Side-chain swaps in an antibody Fv against a FixH family protein

The target is a FixH family protein from Streptomycetaceae, possibly a single domain of it: MQLKLPYDTGGKEPGAKGTATLTVNPATTGGNQLTLVVAAADGKPVDVPETQLSFTLPDRDLGPLPVKLTKSGTGAWSGTAQLPLAGDWVAAVVVRSSDIDQDTETKQLTIG

The starting Fv, with each chain numbered sequentially: VH: EVQLQQSGPELVKPGASVKISCKASGYTLTGNAFNWMKQSPEKSLEWIGEILLNSGLTTDNQKFKAKATLTVDKSSSTAYMQLKSLTSEDSAVYYCARKLLLYWGQGTSVTVSS VL: DIVLTQSPASLAVSLGQRATISCRASESLSSGTFEDLQWYQQKPGQPPKVLIYASDKLFSGVPARFSGSGSGTDFSLNIHPVEEDDIAMYFCQQSKRYPTTFGGGTKLEIK

Modelled complex:
């Protein structure tokens, strides 16, 4: 499952505006492999200073469950998450483009 | 330029509720988080919680979870905080802020008197 | 919760001299490339105004006589030379972990 999250931190540096792409595999209950790629407005991967990821299941008042992200390449981070319940989860992605500029964007994903 | 305009002062009785608004305006609406702070008469600052304008997702300081309810109206770029079951301990100035607490509203004074 | 301890609680400084305000965190505030500590000035009846972010970065429009330093758990705000306009409360604030927390404040007076 792939989620695209446009973002804009309001900064002026490269990578302040672009798209974060979250891949969730297999997108089922239990263990999931996660890849987060941040691309600038020109479509090129960009090394932003920090990214964060969490999952919340609002219907069950569960979370936010933070994900430990490890840098895996240019503009790329990876991690794992245990998603213990099926339902309509919300992924929250933070992109920090400078020491003062960041944006938090969300997307729903259904876990079966 | 982002400006945060808060609703006016409130004088209320113990046990009542109050709802404070914070309207964001300006050309660029970047970042979607609104933060709320309490500043008591002894002038210490406490963070109440954060709400995302686009989704309504909240992150609450547990100390305030039973006291404060955060909501948003995306169409008007307005965040709200409702304080319930007011006591004299809730008399304070309440602030909203955006962008890592770099842009603050003017504050809303709440006075709870018997 | 990360506890921020400011010292002194108040200080009086002659015009033109140096004021130094300390903030100590109960845990490291380092986030890889950033120190997640801010300094604010607050005058009576006004909201806080940011002076310094990321420990030592001067916010746009803030006079250069304000400076910040420190890393990890120990941070300082320096004001030199002190001017009459600097009479205010000063707060440190950490942004490393939820809940974000503030120092207890330091009152600066001119003697």
């Amino acid at each position: 499952m792939q989620l695209k999250l446009p973002y804009d931190t309001g900064g002026k540096e490269p990578g302040a505006k672009g798209t974060a792409t979250l891949t969730v595999n297999p997108a089922t209950t239990g263990g999931n492999q996660l890849t987060l790629v941040v691309a600038a407005a020109d479509g090129k991967p960009v090394d932003v200073p920090e990214t964060q990821l969490s999952f919340t299941l609002p219907d069950r008042d569960l979370g936010p469950l933070p994900v430990k992200l490890t840098k895996s390449g240019t503009g790329a981070w990876s991690g794992t998450a245990q998603l213990p319940l099926a339902g309509d989860w919300v992924a929250a992605v933070v992109v920090r483009s400078s020491d003062i500029d960041q944006d938090t964007e969300t997307k729903q994903l259904t876990i079966g | 330029e982002v400006q945060l305009q808060q609703s006016g002062p409130e004088l209320v009785k113990p046990g009542a509720s109050v709802k404070i608004s914070c309207k964001a305006s300006g050309y660029t609406l970047t970042g979607n988080a609104f933060n709320w702070m309490k500043q008591s008469p002894e002038k210490s600052l406490e963070w109440i919680g954060e709400i995302l304008l686009n989704s309504g997702l909240t992150t609450d300081n547990q100390k305030f979870k039973a006291k404060a309810t955060l909501t948003v109206d995306k169409s008007s770029s307005t965040a709200y905080m409702q304080l319930k079951s007011l006591t004299s301990e809730d008399s304070a100035v309440y602030y909203c802020a955006r962008k890592l607490l770099l842009y603050w509203g003017q504050g809303t004074s709440v006075t709870v008197s018997s | 919760d990360i506890v921020l301890t400011q010292s002194p609680a108040s200080l009086a400084v002659s015009l033109g001299q140096r004021a130094t305000i300390s903030c100590r965190a109960s845990e490291s505030l380092s986030s890889g490339t950033f120190e997640d500590l801010q300094w604010y000035q607050q005058k009576p009846g006004q909201p806080p105004k940011v002076l310094i972010y990321a420990s030592d970065k001067l916010f746009s429009g803030v006079p250069a006589r304000f400076s910040g330093s420190g890393s990890g758990t120990d941070f300082s705000l320096n004001i030199h030379p002190v001017e009459e306009d600097d009479i205010a409360m000063y707060f440190c604030q950490q942004s490393k972990r939820y809940p974000t927390t503030f120092g207890g404040g330091t009152k600066l007076e001119i003697k």

Every structure and outcome here is computed, with verdicts coming from a prediction model's interface score rather than an experiment.

Trial 1. What does heavy-chain p.Leu52Phe do in CDR-H2? Result: It is predicted to be very harmful. Leu52 rests against the target's Thr104, on a strand, whereas the phenylalanine variant cannot be placed with confidence. A rigid ring may be too bulky here.

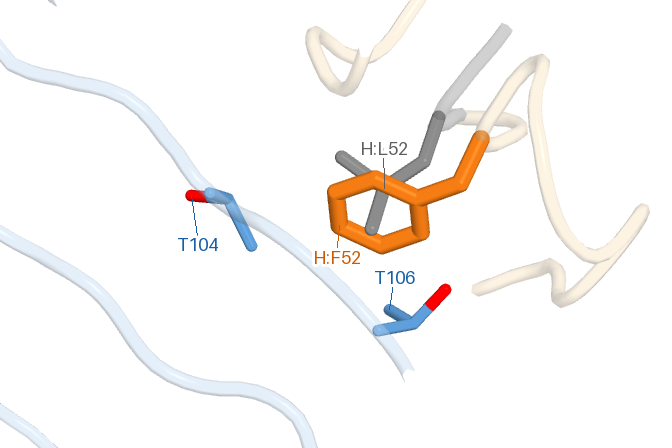
Heavy-chain p.Leu52Phe by target Thr104 and Thr106, with the old side chain gray, the new one orange and target residues blue. Dashes in these pictures mark polar contacts in a single prediction; the description keeps to bonds found in a majority of the models.

Trial 2. How does light-chain p.Phe34Leu fare in CDR-L1? Result: Predicted binding is sharply reduced. Phe34 lies against target Pro49, Arg96, Ser98 and Asp99, and with leucine the pose becomes uncertain. A broad aromatic face probably spans this patch better than a smaller, branched side chain.

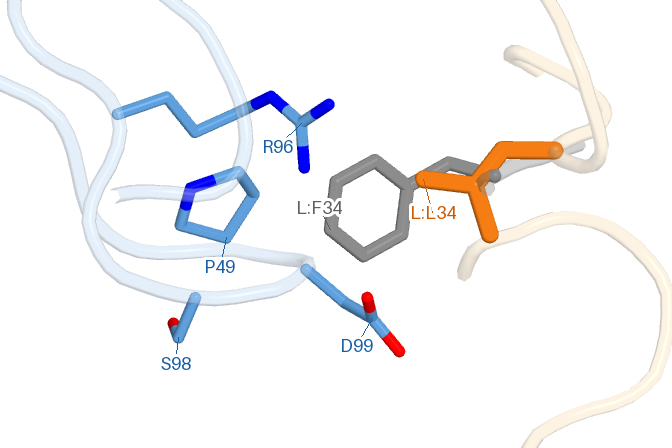
Light-chain p.Phe34Leu with target Pro49, Arg96, Ser98 and Asp99.

Trial 3. What follows from heavy-chain p.Leu57Lys in CDR-H2? Result: The variant is far inferior by the score. Leu57 touches target Thr56, while lysine yields no dependable complex. This stretch of strand may prefer a nonpolar partner to a charge.

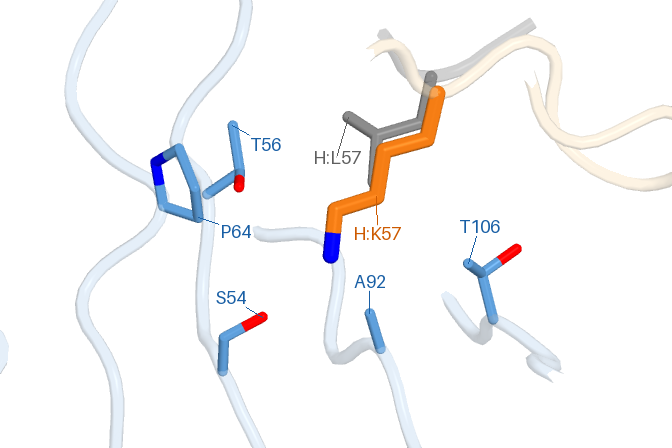
Heavy-chain p.Leu57Lys, overlaid on the earlier pose, near target Ser54, Thr56, Pro64, Ala92 and Thr106.

Trial 4. What about heavy-chain p.Ser55Asn + p.Leu57Val with light-chain p.Asp36Glu? Result: The set is predicted to be very harmful. Originally, Ser55 and Leu57 meet target Thr106 and Thr56, and Asp36 forms a salt bridge with target Arg96. The new arrangement is unresolved. Each swap alters a side chain's reach, but none can be blamed individually.

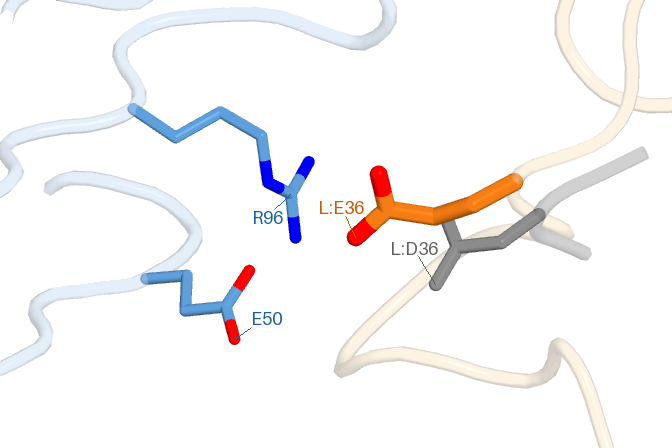
Light-chain p.Asp36Glu with target Glu50 and Arg96.

Trial 5. How do heavy-chain p.Gly31Ile + p.Leu102Tyr and light-chain p.Tyr53Arg perform together? Result: Predicted binding is reduced. Gly31 makes a backbone hydrogen bond to target Asp8, Leu102 contacts target Ile100, and the framework residue Tyr53 covers target Asp99 and Ile100. The variant has no reliable pose. Disturbed packing around Ile100 is one possible cause, and crowding at the former glycine is another.

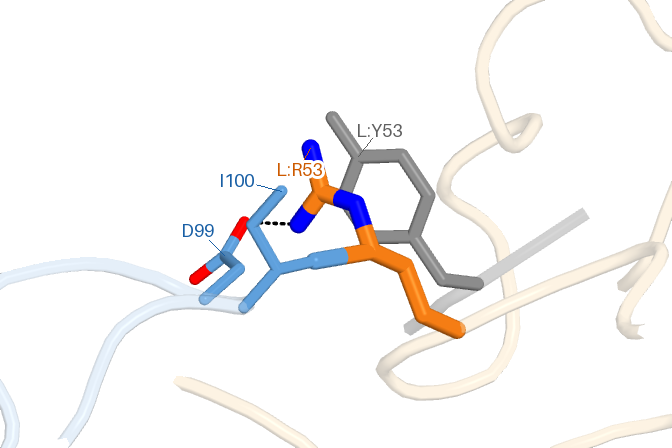
Light-chain p.Tyr53Arg with target Asp99 and Ile100.

Trial 6. What happens with heavy-chain p.Gly31Tyr alone, in CDR-H1? Result: It is much inferior by the score. Glycine's backbone pairs with that of target Asp8, but with tyrosine the model settles on no clear complex. The loop may need glycine's flexibility or lack room for a large side chain.

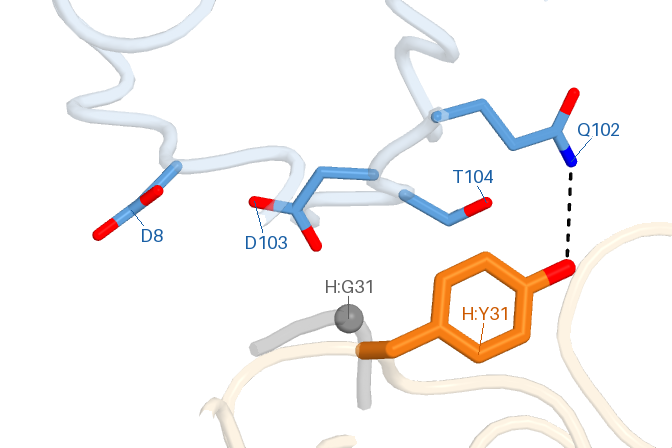
Heavy-chain p.Gly31Tyr near target Asp8, Gln102, Asp103 and Thr104.

Trial 7. What is the effect of light-chain p.Asp36Leu in CDR-L1? Result: Predicted binding is greatly reduced. Leucine is close to aspartate in shape but cannot make its salt bridge with target Arg96, and the pose becomes doubtful. The arginine likely needs a polar partner.

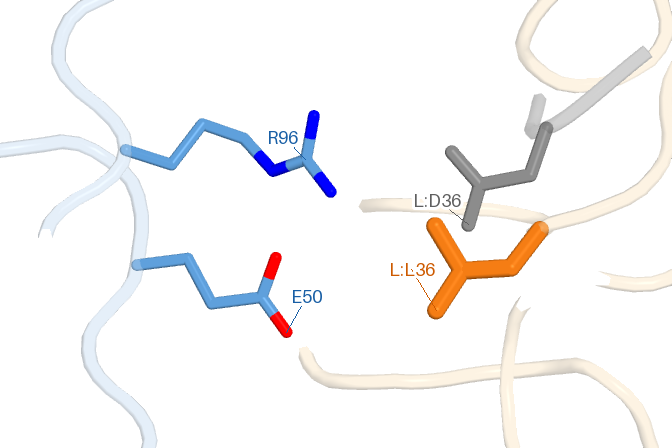
Light-chain p.Asp36Leu with target Glu50 and Arg96.

Trial 8. Where does light-chain p.Tyr53Trp lead? Result: This swap is predicted to be strongly harmful. Tyrosine sits against target Asp99 and Ile100, while the tryptophan variant has no trustworthy placement. Being aromatic is evidently not enough, and tyrosine's size or hydroxyl may matter beside this target loop.

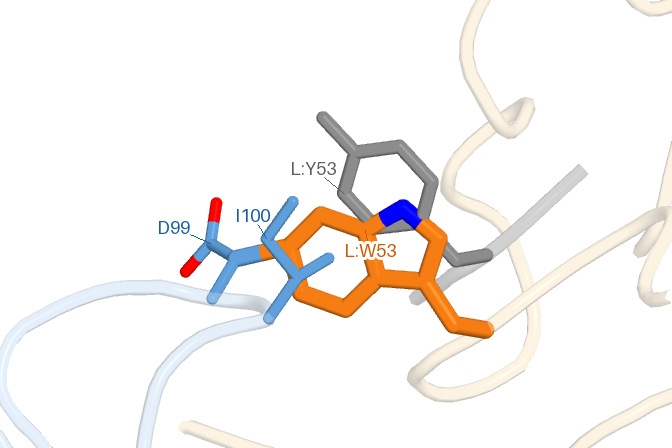
Light-chain p.Tyr53Trp with target Asp99 and Ile100.

Trial 9. What comes of heavy-chain p.Leu52Asp + p.Leu57Phe with light-chain p.Ala54Ile? Result: Predicted binding is essentially unchanged, so the starting Fv remains the best design so far. Phe57 reaches target Val90, Ala92 and Thr106 in place of Thr56, and light-chain Ser31 gains a hydrogen bond to target Glu50. However, Asp52 trades leucine's packing on target Thr104 for a place near the like charges of Asp103 and Glu105, and heavy-chain Asn32 loses its bond to the Thr104 backbone. Ile54 touches target Asp99, as alanine does. Gains and losses may cancel.

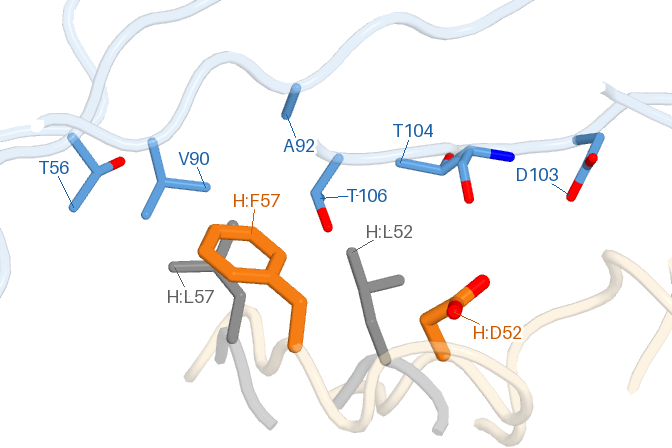
Heavy-chain p.Leu52Asp + p.Leu57Phe with target Thr56, Val90, Ala92, Asp103, Thr104 and Thr106.

Trial 10. And heavy-chain p.Leu57Phe with light-chain p.Ser30Lys + p.Gly32Thr? Result: The combination is far superior by the score and becomes the best design so far. Phe57 keeps leucine's contact with target Thr56 and adds Val90 and Thr106, whose methyl groups offer a plausible bed for a ring. In CDR-L1, position 30 has no lasting contact before or after, while Thr32, unlike glycine, grazes target Pro49 and Glu50. Light-chain Phe59 also comes to rest on target Ile100. Broader packing may explain the gain, though this trial cannot divide the credit.

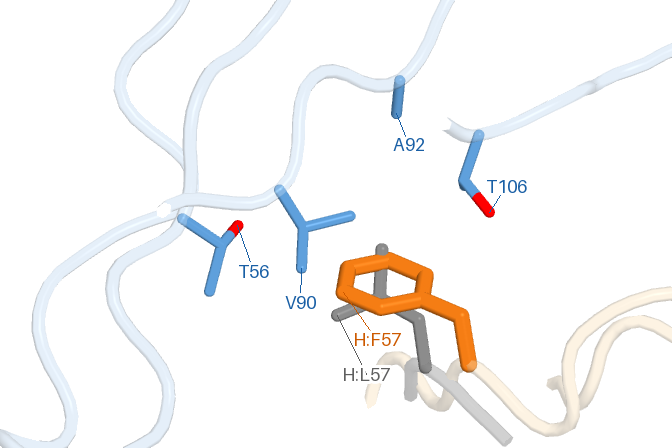
Heavy-chain p.Leu57Phe with target Thr56, Val90, Ala92 and Thr106.

Trial 11. On that design, what does light-chain p.Asp36Asn do? Result: It is predicted to be helpful and is carried forward. Aspartate bridges to target Arg96 but also sits near the negative Glu50. Neutral asparagine holds Arg96 by a hydrogen bond instead. Light-chain Thr32 now hydrogen-bonds to Glu50, and both it and light-chain Phe34 press against that residue. Removing the repulsion while keeping a polar group probably lets CDR-L1 settle in.

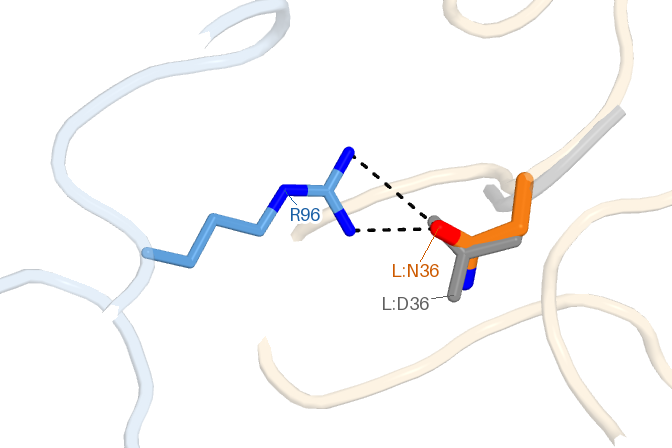
Light-chain p.Asp36Asn with target Arg96.

Trial 12. How does light-chain p.Ser31Tyr + p.Asn36Gln + p.Lys57Gln compare? Result: Against the best design so far, predicted binding is heavily reduced. Ser31 and Asn36 hydrogen-bond to target Glu50 and Arg96, respectively, and Lys57 lies against target Asp99. No convincing pose emerges after the swaps. Longer side chains might spoil the two bonds, or the lost positive charge might matter, but the causes cannot be separated.

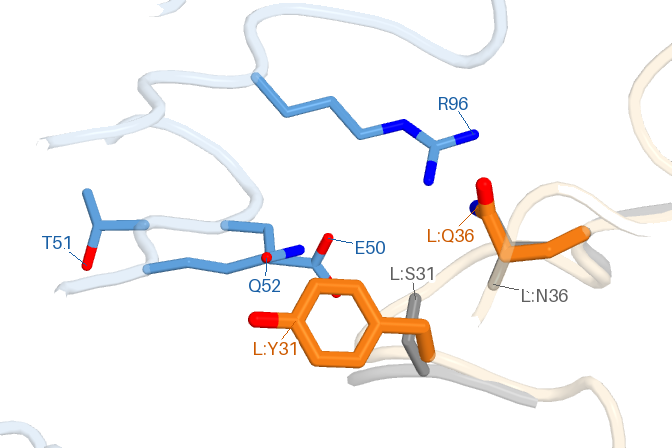
Light-chain p.Ser31Tyr + p.Asn36Gln, overlaid on the earlier pose, with target Glu50, Thr51, Gln52 and Arg96.

Trial 13. What if light-chain p.Thr32Gly restores the original residue? Result: The reversion is inferior by the score, and threonine stays. Glycine loses both the hydrogen bond and the packing with target Glu50, and light-chain Phe59 leaves target Ile100. This isolates a contribution from Thr32, probably through a hydroxyl that suits the carboxylate.

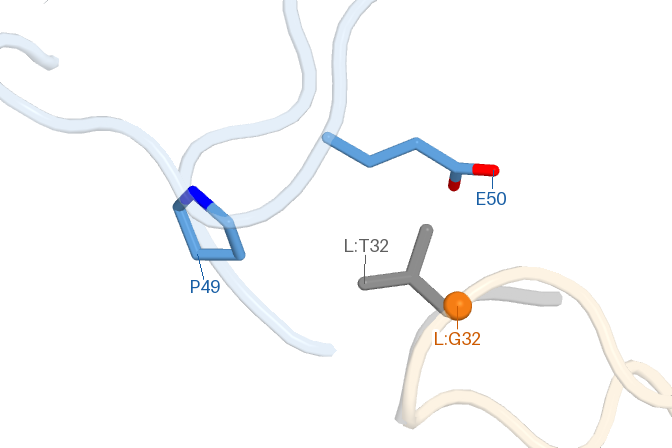
Light-chain p.Thr32Gly near target Pro49 and Glu50.

Trial 14. What does heavy-chain p.Gly31Pro + p.Asn32Ser + p.Ser55Asp bring? Result: Together they are predicted to be very harmful. Beforehand, Gly31 bonds to the target's Asp8 backbone, Asn32 to its Asp103 and Thr104 backbone, and Ser55 to its Thr106. Afterwards the pose is uncertain. Proline restricts the backbone, serine shortens the reach and aspartate adds negative charge near an acidic strand, so any of them could contribute.

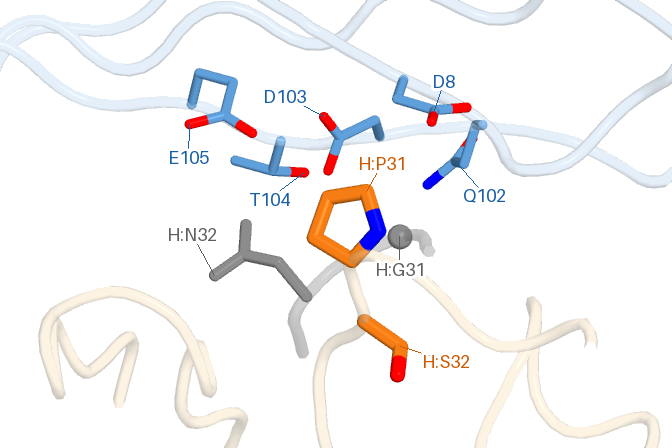
Heavy-chain p.Gly31Pro + p.Asn32Ser with target Asp8, Gln102, Asp103, Thr104 and Glu105.

Trial 15. How does heavy-chain p.Asn54Arg fare in CDR-H2? Result: Predicted binding is improved, and the swap is kept. Asparagine hydrogen-bonds to target Glu105, whereas arginine forms salt bridges with both Asp103 and Glu105. A long, positive side chain suits these neighboring acids, apparently enough to outweigh losing the backbone bond between heavy-chain Gly31 and target Asp8.

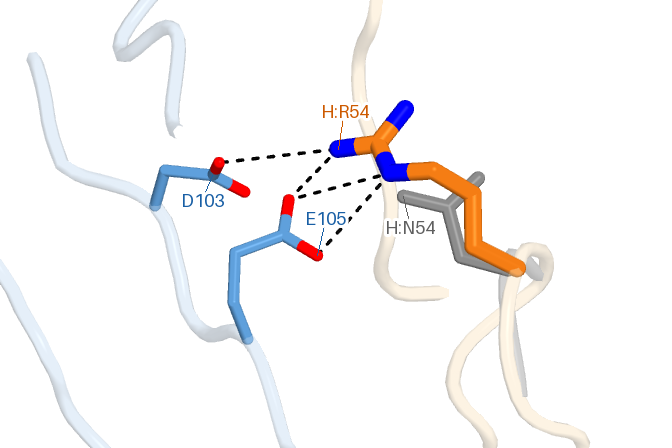
Heavy-chain p.Asn54Arg with target Asp103 and Glu105.

The best design overall carries heavy-chain p.Asn54Arg + p.Leu57Phe and light-chain p.Ser30Lys + p.Gly32Thr + p.Asp36Asn. It is far superior to the start by the score, and its modelled interface is confident.

Final sequence: VH: EVQLQQSGPELVKPGASVKISCKASGYTLTGNAFNWMKQSPEKSLEWIGEILLRSGFTTDNQKFKAKATLTVDKSSSTAYMQLKSLTSEDSAVYYCARKLLLYWGQGTSVTVSS VL: DIVLTQSPASLAVSLGQRATISCRASESLKSTTFENLQWYQQKPGQPPKVLIYASDKLFSGVPARFSGSGSGTDFSLNIHPVEEDDIAMYFCQQSKRYPTTFGGGTKLEIK

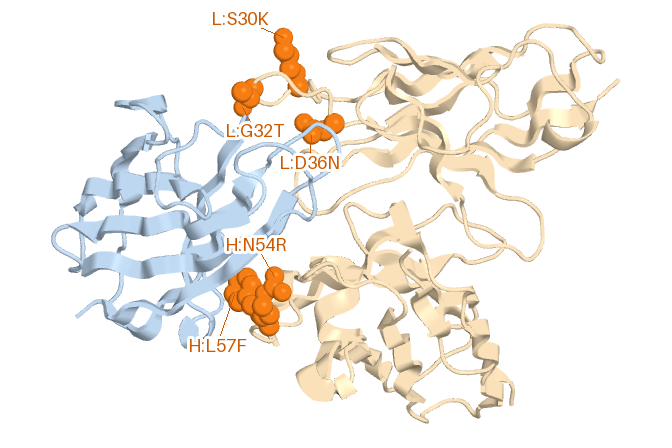
The whole final complex, with the target pale blue, the binder pale orange and side chains that differ from the start as orange spheres.

What does this target want? In the heavy chain, the predictions favor positive charge facing its acids: Arg54 at target Asp103 and Glu105, alongside the unvaried Lys99 at Asp101 and Lys65 at Asp61. The target's strands take nonpolar packing from Leu52 on Thr104 and Phe57 across Thr56, Val90 and Thr106, with hydrogen bonds from heavy-chain Asn32 and Ser55.

In the light chain, the predictions favor small hydroxyl residues, Ser31 and Thr32, at target Glu50, and neutral, polar Asn36 at target Arg96. Light-chain Phe34 and Tyr53 are best kept against the target's Ser98–Ile100 loop, where light-chain Phe59 and heavy-chain Leu102 also cover Ile100.

In the heavy chain, the predictions argue against bulk at 31, phenylalanine at 52 and lysine at 57. In the light chain, they discourage leucine at 34 or 36, glycine at 32, tryptophan at 53 and negative charge beside target Glu50.